The site on this UPF0033 domain-containing protein from Ostreibacterium oceani posed a mixed chemical problem. Its helices and an adjoining loop offered mostly nonpolar side chains, interrupted by an arginine and a pair of aspartates. A binder had to cover the greasy surface while accommodating charges of both signs.

Target sequence: MPHAAETQTEPHCEPLCDGQATPFADETITEIVDARGLICPLPVLKTRLALSTMQSGQCVQVMATDATSQDDMPVFAELTGHTLRKKTTLHENGQAVFVYLFEAK

Starting binder, a 66-residue minibinder: SEVEEEMVELIREFFERMRRNPEKLSKAIINFMRRLIRYFFENPPSEETIRLMIENVRDVIAILDQ

Folding the sequences together gives this model.
Amino acid sequence: MPHAAETQTEPHCEPLCDGQATPFADETITEIVDARGLICPLPVLKTRLALSTMQSGQCVQVMATDATSQDDMPVFAELTGHTLRKKTTLHENGQAVFVYLFEAK
Amino acid sequence: SEVEEEMVELIREFFERMRRNPEKLSKAIINFMRRLIRYFFENPPSEETIRLMIENVRDVIAILDQ
């Protein structure tokens, strides 16, 4: 049983999300890279590190808040041959979170 | 360190090649490289981080050498 949270805020029908935000529900994700709060080039470097341990065809989900990641992630895919399969933007507490799905080459 | 010296040498090679054939790189790649190089000098990175940076710089140099 999860901790009974003493709430000052309404849960608003949000299910308990134990840190898994997965906008790509139809994809099999091998690893999640949390790069929120990190600035360029760190989101790309963490993505490269995760992909370096993966087999061809496996996918990683990457989360970033630095807006320059929107330019950098396509560059990284182009440079390495990994596939940027999907991209979406979520909002957490009024802050944009850019979410990327990479498939290992 | 060895990895720091390798990174400095690769940065030098990148600029030499860029000066000769700047049209081979998109603006997006050039902007990424500028931010990466700035981060390297302003934020003493770990050896692991430098190795990842080196991999990215080598990929860009390979485009310039095509």

In the starting model, the binder's second helix lay across the target's Cys40 to Leu42 loop segment and reached Asp72 and Val75. Its third helix met the target's Leu45, Arg48, Leu49 and Leu79. All structures and binding effects described here were computed, not measured. Each candidate was made from, and compared with, the best design so far, called the parent.

## Candidate 1

Arg35Glu + Glu55Arg was predicted to destabilize the complex severely, and no reliable binding pose emerged. In the parent, binder Arg35 formed a salt bridge with target Asp72, and binder Glu55 formed one with target Arg48. Both reversals would bring like charges together, a plausible cause, although their effects were not separated.

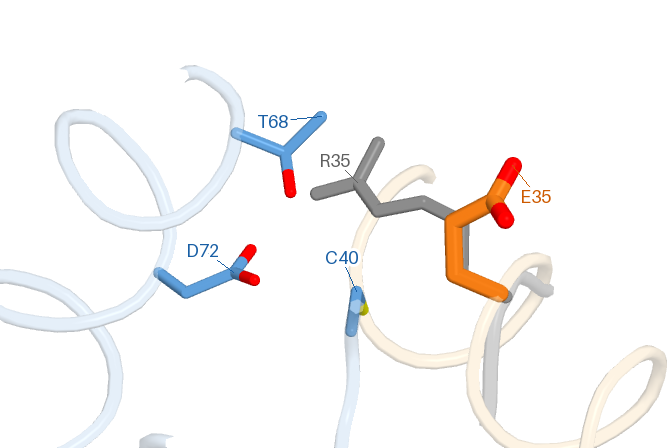
Arg35Glu near target Cys40, Thr68 and Asp72, with the old side chain gray, the new one orange and target residues blue. Throughout, dashed lines are the polar contacts of just the one model drawn; the text goes by what most predictions agree on, which may be fewer bonds.

## Candidate 2

Met18Leu + Thr49Glu outperformed the parent in silico by a wide margin, and both replacements were carried forward. On the binder's third helix, Thr49 had only grazed target Leu45, whereas the longer glutamate rested against target Leu42, presumably through its methylene groups. Binder position 18, in the first helix, made no lasting target contact as either residue, but an indirect contribution could not be excluded.

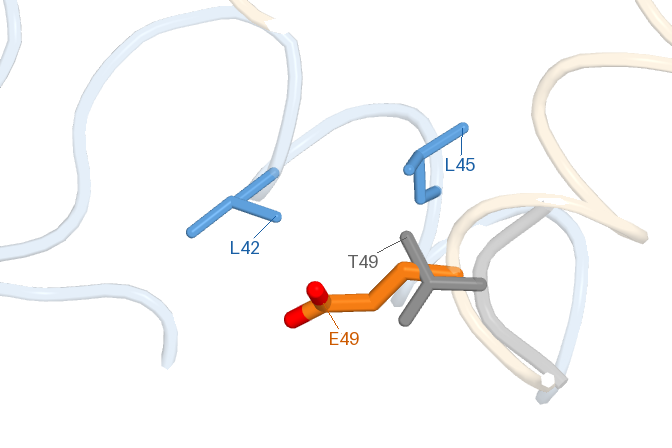
Thr49Glu beside target Leu42 and Leu45.

## Candidate 3

Glu2Arg + Phe15Arg was computed to be unfavorable. Both positions lay in the binder's first helix and had no persistent contact with the target before or after, so the interface offered no explanation. Exchanging an aromatic ring for a charge may have disturbed the binder's own core.

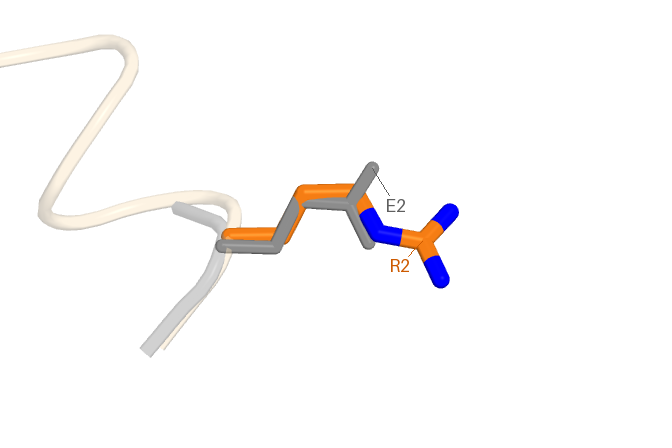
Glu2Arg, with no target residue close enough to be drawn.

## Candidate 4

Ala28Pro underperformed badly in silico, leaving no dependable pose. Binder Ala28 had just brushed target Val75, so there was little contact to lose. Proline lacks the backbone NH needed for helical hydrogen bonding, and it probably distorted the second helix, which carried much of the interface.

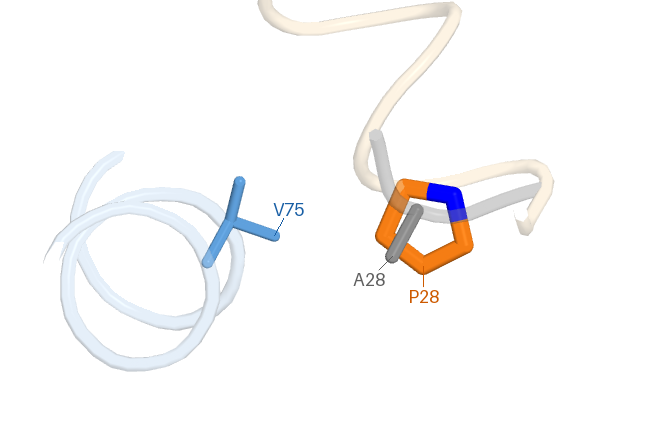
Ala28Pro next to target Val75.

## Candidate 5

Asp59Val was computed to be strongly unfavorable. Binder Asp59, on the third helix, had formed a salt bridge with target Arg48. Valine gave this up and leaned against target Leu79 instead. The new nonpolar contact apparently could not repay the loss of the charge pair.

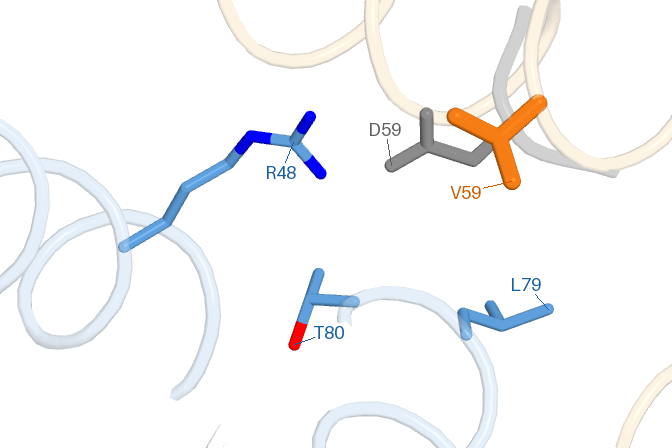
Asp59Val among target Arg48, Leu79 and Thr80.

## Candidate 6

With Tyr39Ile + Glu49Leu, the predicted complex was greatly destabilized. The binder's Tyr39 ring had spanned target Ile39, Pro41 and Leu42, while isoleucine met only target Cys40 and Pro41. The leucine at binder position 49 lost the glutamate's contact with target Leu42. The pose also changed, so neither loss could be blamed alone.

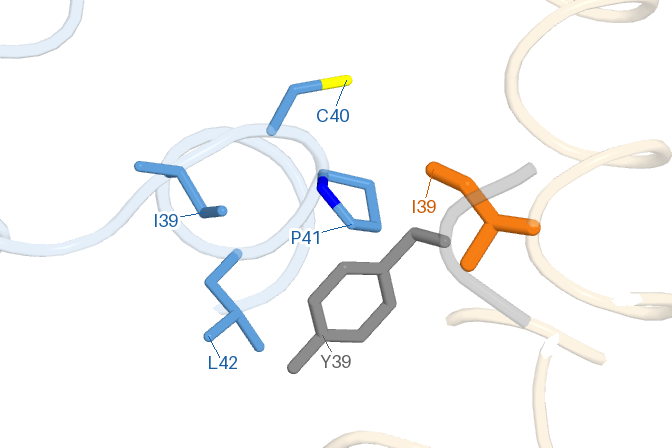
Tyr39Ile against target Ile39, Cys40, Pro41 and Leu42.

## Candidate 7

Tyr39Phe + Leu52Trp fell far short of the parent in silico and yielded no credible pose. Binder Leu52 had nestled among target Leu45, Arg48 and Leu49, where a bulky indole may not have fitted. Phenylalanine kept the ring at binder position 39 but removed its hydroxyl, a change whose own cost remained unknown.

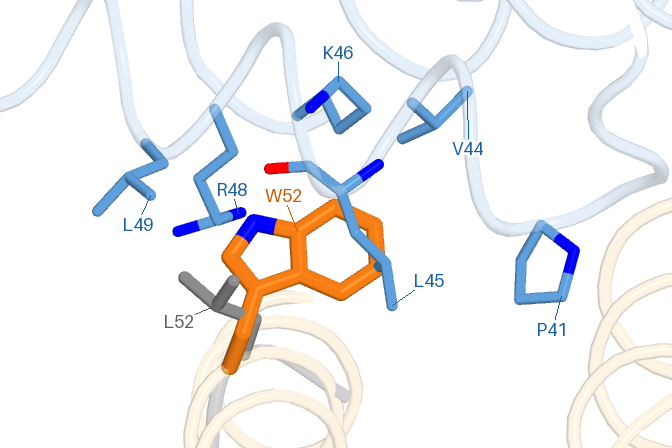
Leu52Trp laid onto the parent's pose, near target Leu45, Arg48 and Leu49.

## Candidate 8

Ile29Thr was predicted to stabilize the complex, and this candidate became the parent. Both side chains, on the binder's second helix, touched target Val75, so the contacts did not explain the gain. Threonine keeps a branched shape and a methyl group while adding a hydroxyl, which may have suited a partly exposed position.

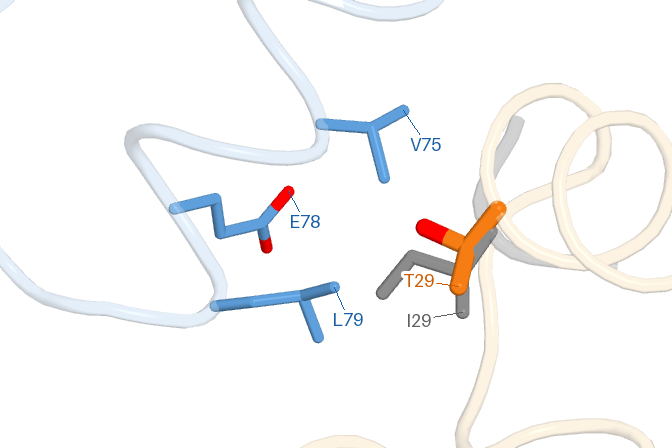
Ile29Thr near target Val75, Glu78 and Leu79.

## Candidate 9

For Phe32Thr + Asp59Glu, the computed effect was highly unfavorable, with no trustworthy pose. Binder Phe32 had occupied the middle of the site, against target Cys40, Pro41, Val44, Asp72 and Val75, and threonine was probably too small to fill that space. Glutamate preserved the charge at binder position 59, though its extra length could have altered the pairing with target Arg48.

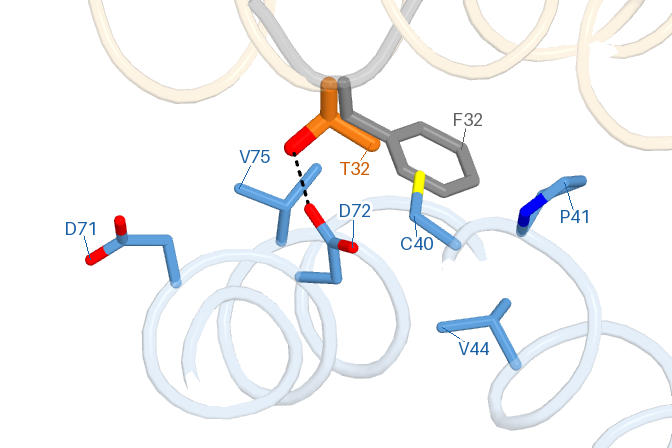
Phe32Thr amid target Cys40, Pro41, Val44, Asp72 and Val75.

## Candidate 10

Tyr39Ala was predicted to be sharply destabilizing. Alanine kept none of the binder tyrosine's contacts with target Ile39, Pro41 and Leu42, and the binder adopted a different pose. As a lone replacement, it suggested that the tyrosine helped hold the binder in place, probably by laying a broad ring over the nonpolar loop.

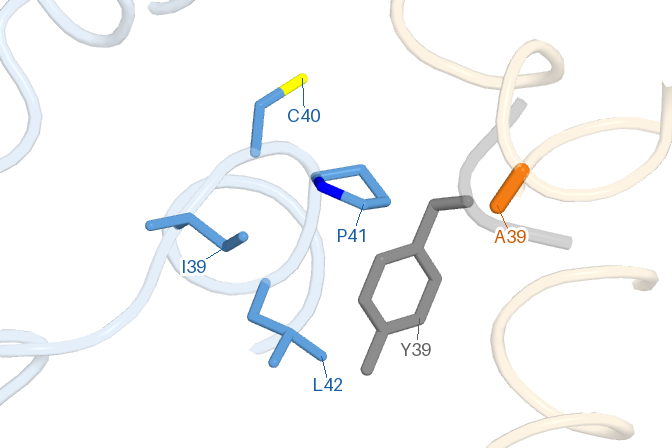
Tyr39Ala opposite target Ile39, Cys40, Pro41 and Leu42.

## Candidate 11

Phe32Ile + Tyr39Trp underperformed greatly in silico, and its placement on the target was uncertain. Isoleucine put a branched group where the binder's flat Phe32 ring had lain between target Pro41 and Val75, and tryptophan enlarged the ring facing the target loop. Both were hydrophobic, suggesting that shape mattered at one or both positions.

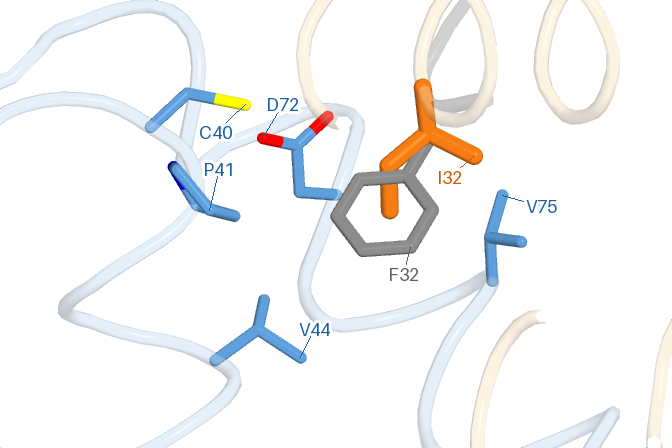
Phe32Ile near target Cys40, Pro41, Val44, Asp72 and Val75.

## Candidate 12

Arg35Ala + Glu48Asp was computed to be very unfavorable. Alanine at binder position 35 still touched target Cys40 but lost both the Thr68 contact and the Asp72 salt bridge. Shortening binder Glu48 removed a marginal contact with target Leu49. Elsewhere, binder Phe32, Tyr39 and Glu49 parted from target Val75, Ile39 and Leu42, respectively. The missing arginine seemed the likelier cause, though it was not tested alone.

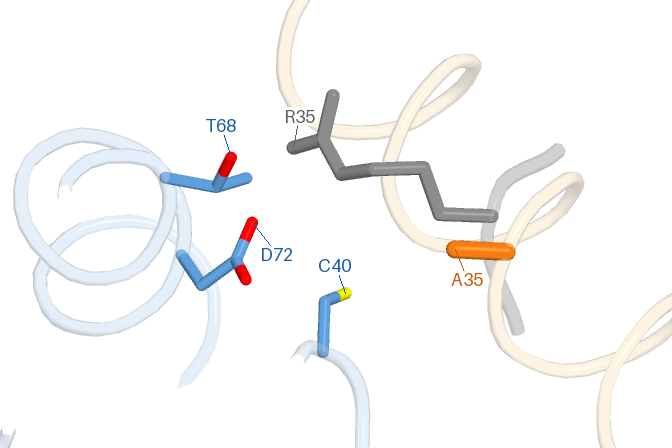
Arg35Ala facing target Cys40, Thr68 and Asp72.

## Candidate 13

A large predicted destabilization followed Phe32Met + Glu55Tyr. Methionine at binder position 32 retained target Asp72 and Val75 but no longer reached Cys40, Pro41 or Val44. Tyrosine at binder position 55 gave up the salt bridge to target Arg48 without finding another partner, and neighboring binder Asn56 also lost that arginine. Either the thinner packing or the missing charge could have been responsible.

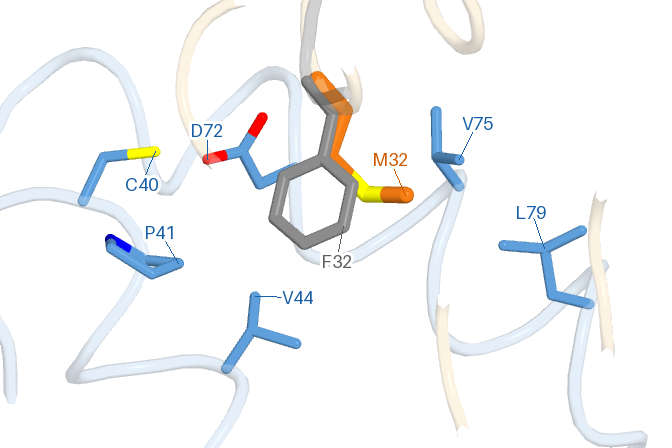
Phe32Met with target Cys40, Pro41, Val44, Asp72, Val75 and Leu79.

## Candidate 14

Leu36Phe + Glu48Asp heavily underperformed the parent in silico. Phenylalanine at binder position 36 kept the leucine's contact with target Pro41 and added Leu45. However, binder Phe32 lost target Cys40 and Pro41, and binder Tyr39 lost target Ile39, as though the larger ring had crowded its neighbors. The aspartate again lost touch with target Leu49 and may have shared the blame.

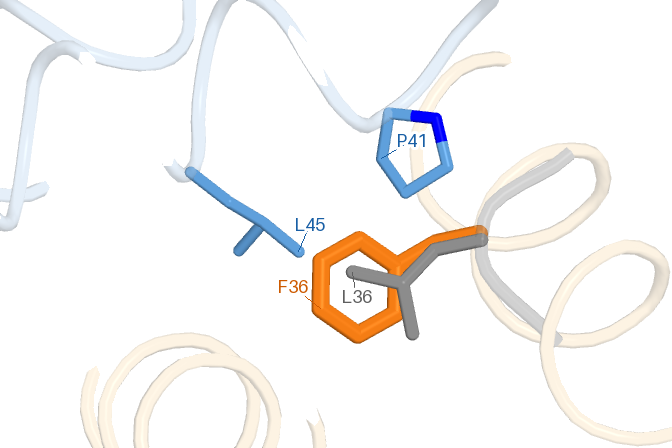
Leu36Phe beside target Pro41 and Leu45.

## Candidate 15

Phe32Trp + Glu49Arg was predicted to destabilize the complex drastically, and no convincing pose was found. Tryptophan may have overfilled the space that binder Phe32 occupied around target Val44 and Val75. Arginine reversed the charge at binder position 49, which had rested against target Leu42. Their separate effects were unresolved.

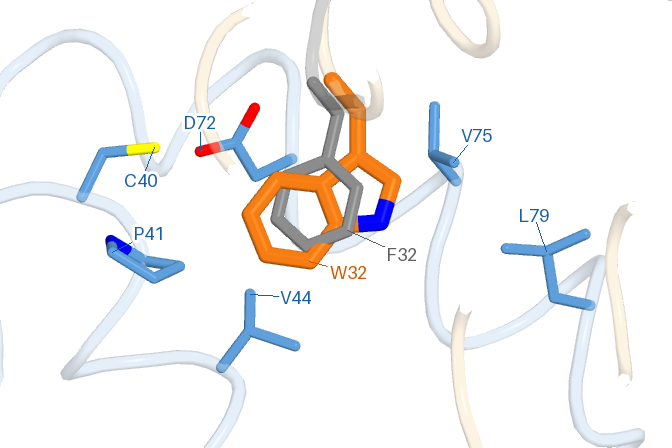
Phe32Trp surrounded by target Cys40, Pro41, Val44, Asp72, Val75 and Leu79.

## Candidate 16

Ala28Lys + Leu36Gln was computed to be favorable, and both replacements entered the parent. Where binder Ala28 had skimmed target Val75, lysine reached target Asp71 and formed a salt bridge. Glutamine at binder position 36 maintained the contact with target Pro41.

Nearby contacts also shifted. Binder Phe32 exchanged target Cys40 and Pro41 for Leu79, binder Arg35 left target Cys40 to lie closer against Asp72, and binder Glu49 gained target Leu45. The new charge pair was an attractive explanation, but the lysine was never tested alone.

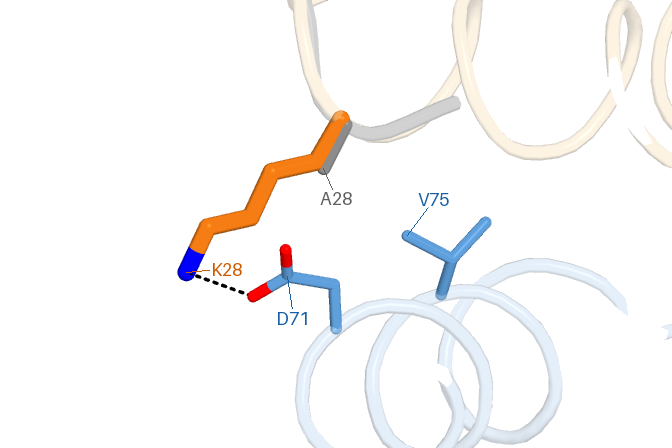
Ala28Lys near target Asp71 and Val75.

## Candidate 17

In silico, Asn56Leu underperformed by a large margin. Binder Asn56 had hydrogen-bonded to target Arg48, whereas leucine made only packing contacts with Arg48 and Leu45. On the second helix, binder Lys28 lost its salt bridge to target Asp71 and binder Thr29 left target Val75. A new hydrogen bond from binder Gln36 to target Asp72 and a contact between binder Tyr39 and target Cys40 did not compensate. The amide had probably helped set the binder's alignment.

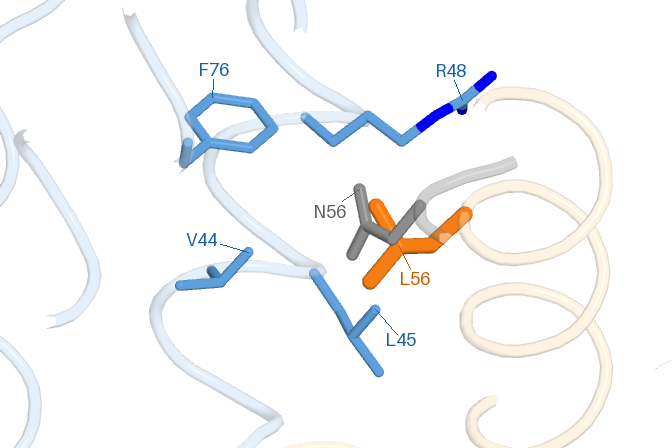
Asn56Leu among target Val44, Leu45, Arg48 and Phe76.

## Candidate 18

Tyr39Asn + Glu48Gln was predicted to be deeply unfavorable. Asparagine at binder position 39 hydrogen-bonded to the backbone of target Cys40 and still touched Pro41, but left target Ile39 and Leu42 uncovered. Glutamine at binder position 48 grazed target Leu49 much as glutamate had. Other contacts rearranged, including the loss of binder Ile63 from target Leu79. As with Tyr39Ala, the reduced loop coverage was a likely cause.

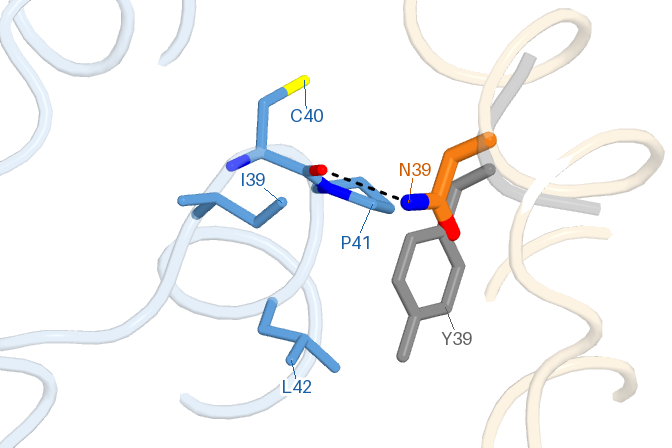
Tyr39Asn alongside target Ile39, Cys40, Pro41 and Leu42.

## Candidate 19

Glu48Thr + Met53Arg was predicted to destabilize the complex substantially. Threonine at binder position 48 lost the faint contact with target Leu49. Arginine at binder position 53 still met target Leu45, but brought a charge to a nonpolar patch, which may have been costly. Binder Lys28 and Tyr39 also lost packing against target Asp71 and Ile39, respectively.

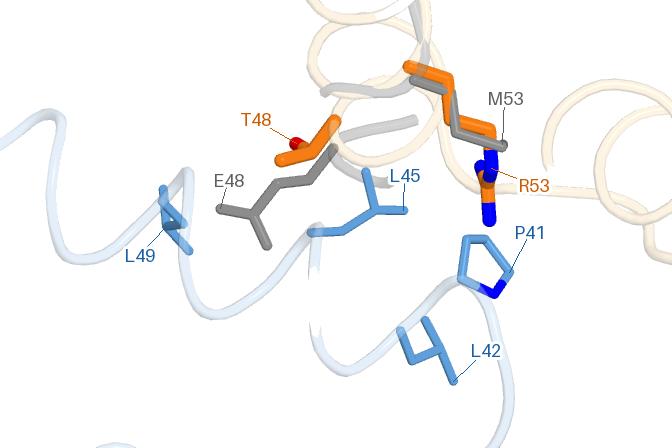
Met53Arg and Glu48Thr near target Pro41, Leu42, Leu45 and Leu49.

## The resulting design

Candidate 16 was the best overall, carrying Met18Leu + Ala28Lys + Ile29Thr + Leu36Gln + Thr49Glu. It far outperformed the starting binder in silico, and its interface was predicted with confidence.

Final sequence: SEVEEEMVELIREFFERLRRNPEKLSKKTINFMRRQIRYFFENPPSEEEIRLMIENVRDVIAILDQ

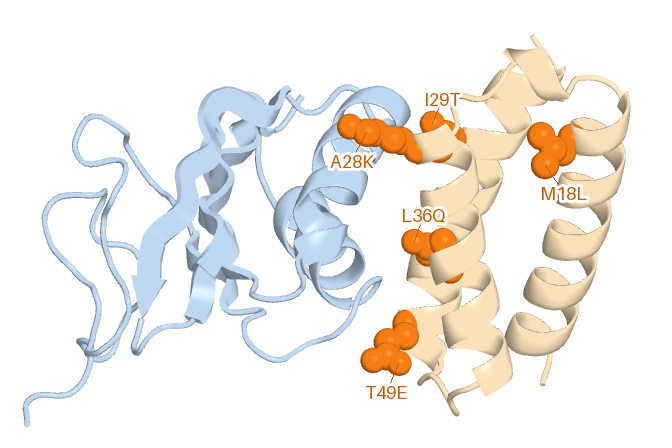
The final complex, with the target pale blue, the binder pale orange and side chains that differ from the start as orange spheres.

## What the predictions favored

The predictions favored aromatic rings of a particular size on the binder's second helix: Phe32 against target Val44, Val75 and Leu79, and Tyr39 over target Ile39, Pro41 and Leu42. Every candidate that altered either fared much worse, although only Tyr39Ala was tested alone. On the third helix, binder Leu52 and Met53 covered target Leu45, while binder Val60 and Ile63, neither of them varied, covered target Leu79.

Around this nonpolar center, the favored designs matched the target's charges. Binder Lys28 and Arg35 paired with target Asp71 and Asp72, and binder Arg38 hydrogen-bonded to the backbone of target Cys40. Target Arg48 was held by binder Glu55, Asn56 and Asp59, and lone replacements supported keeping an amide at 56 and an acid at 59. Polar side chains that could also pack were accommodated at binder Thr29, Gln36 and Glu49.

The predictions argued against proline in the second helix, reversing the salt-bridging charges, and trading the polar partners of target Arg48 for hydrophobic residues. With less certainty, since the replacements came in pairs, they also discouraged larger rings at binder positions 32, 36, 39 and 52, and a positive charge at 53.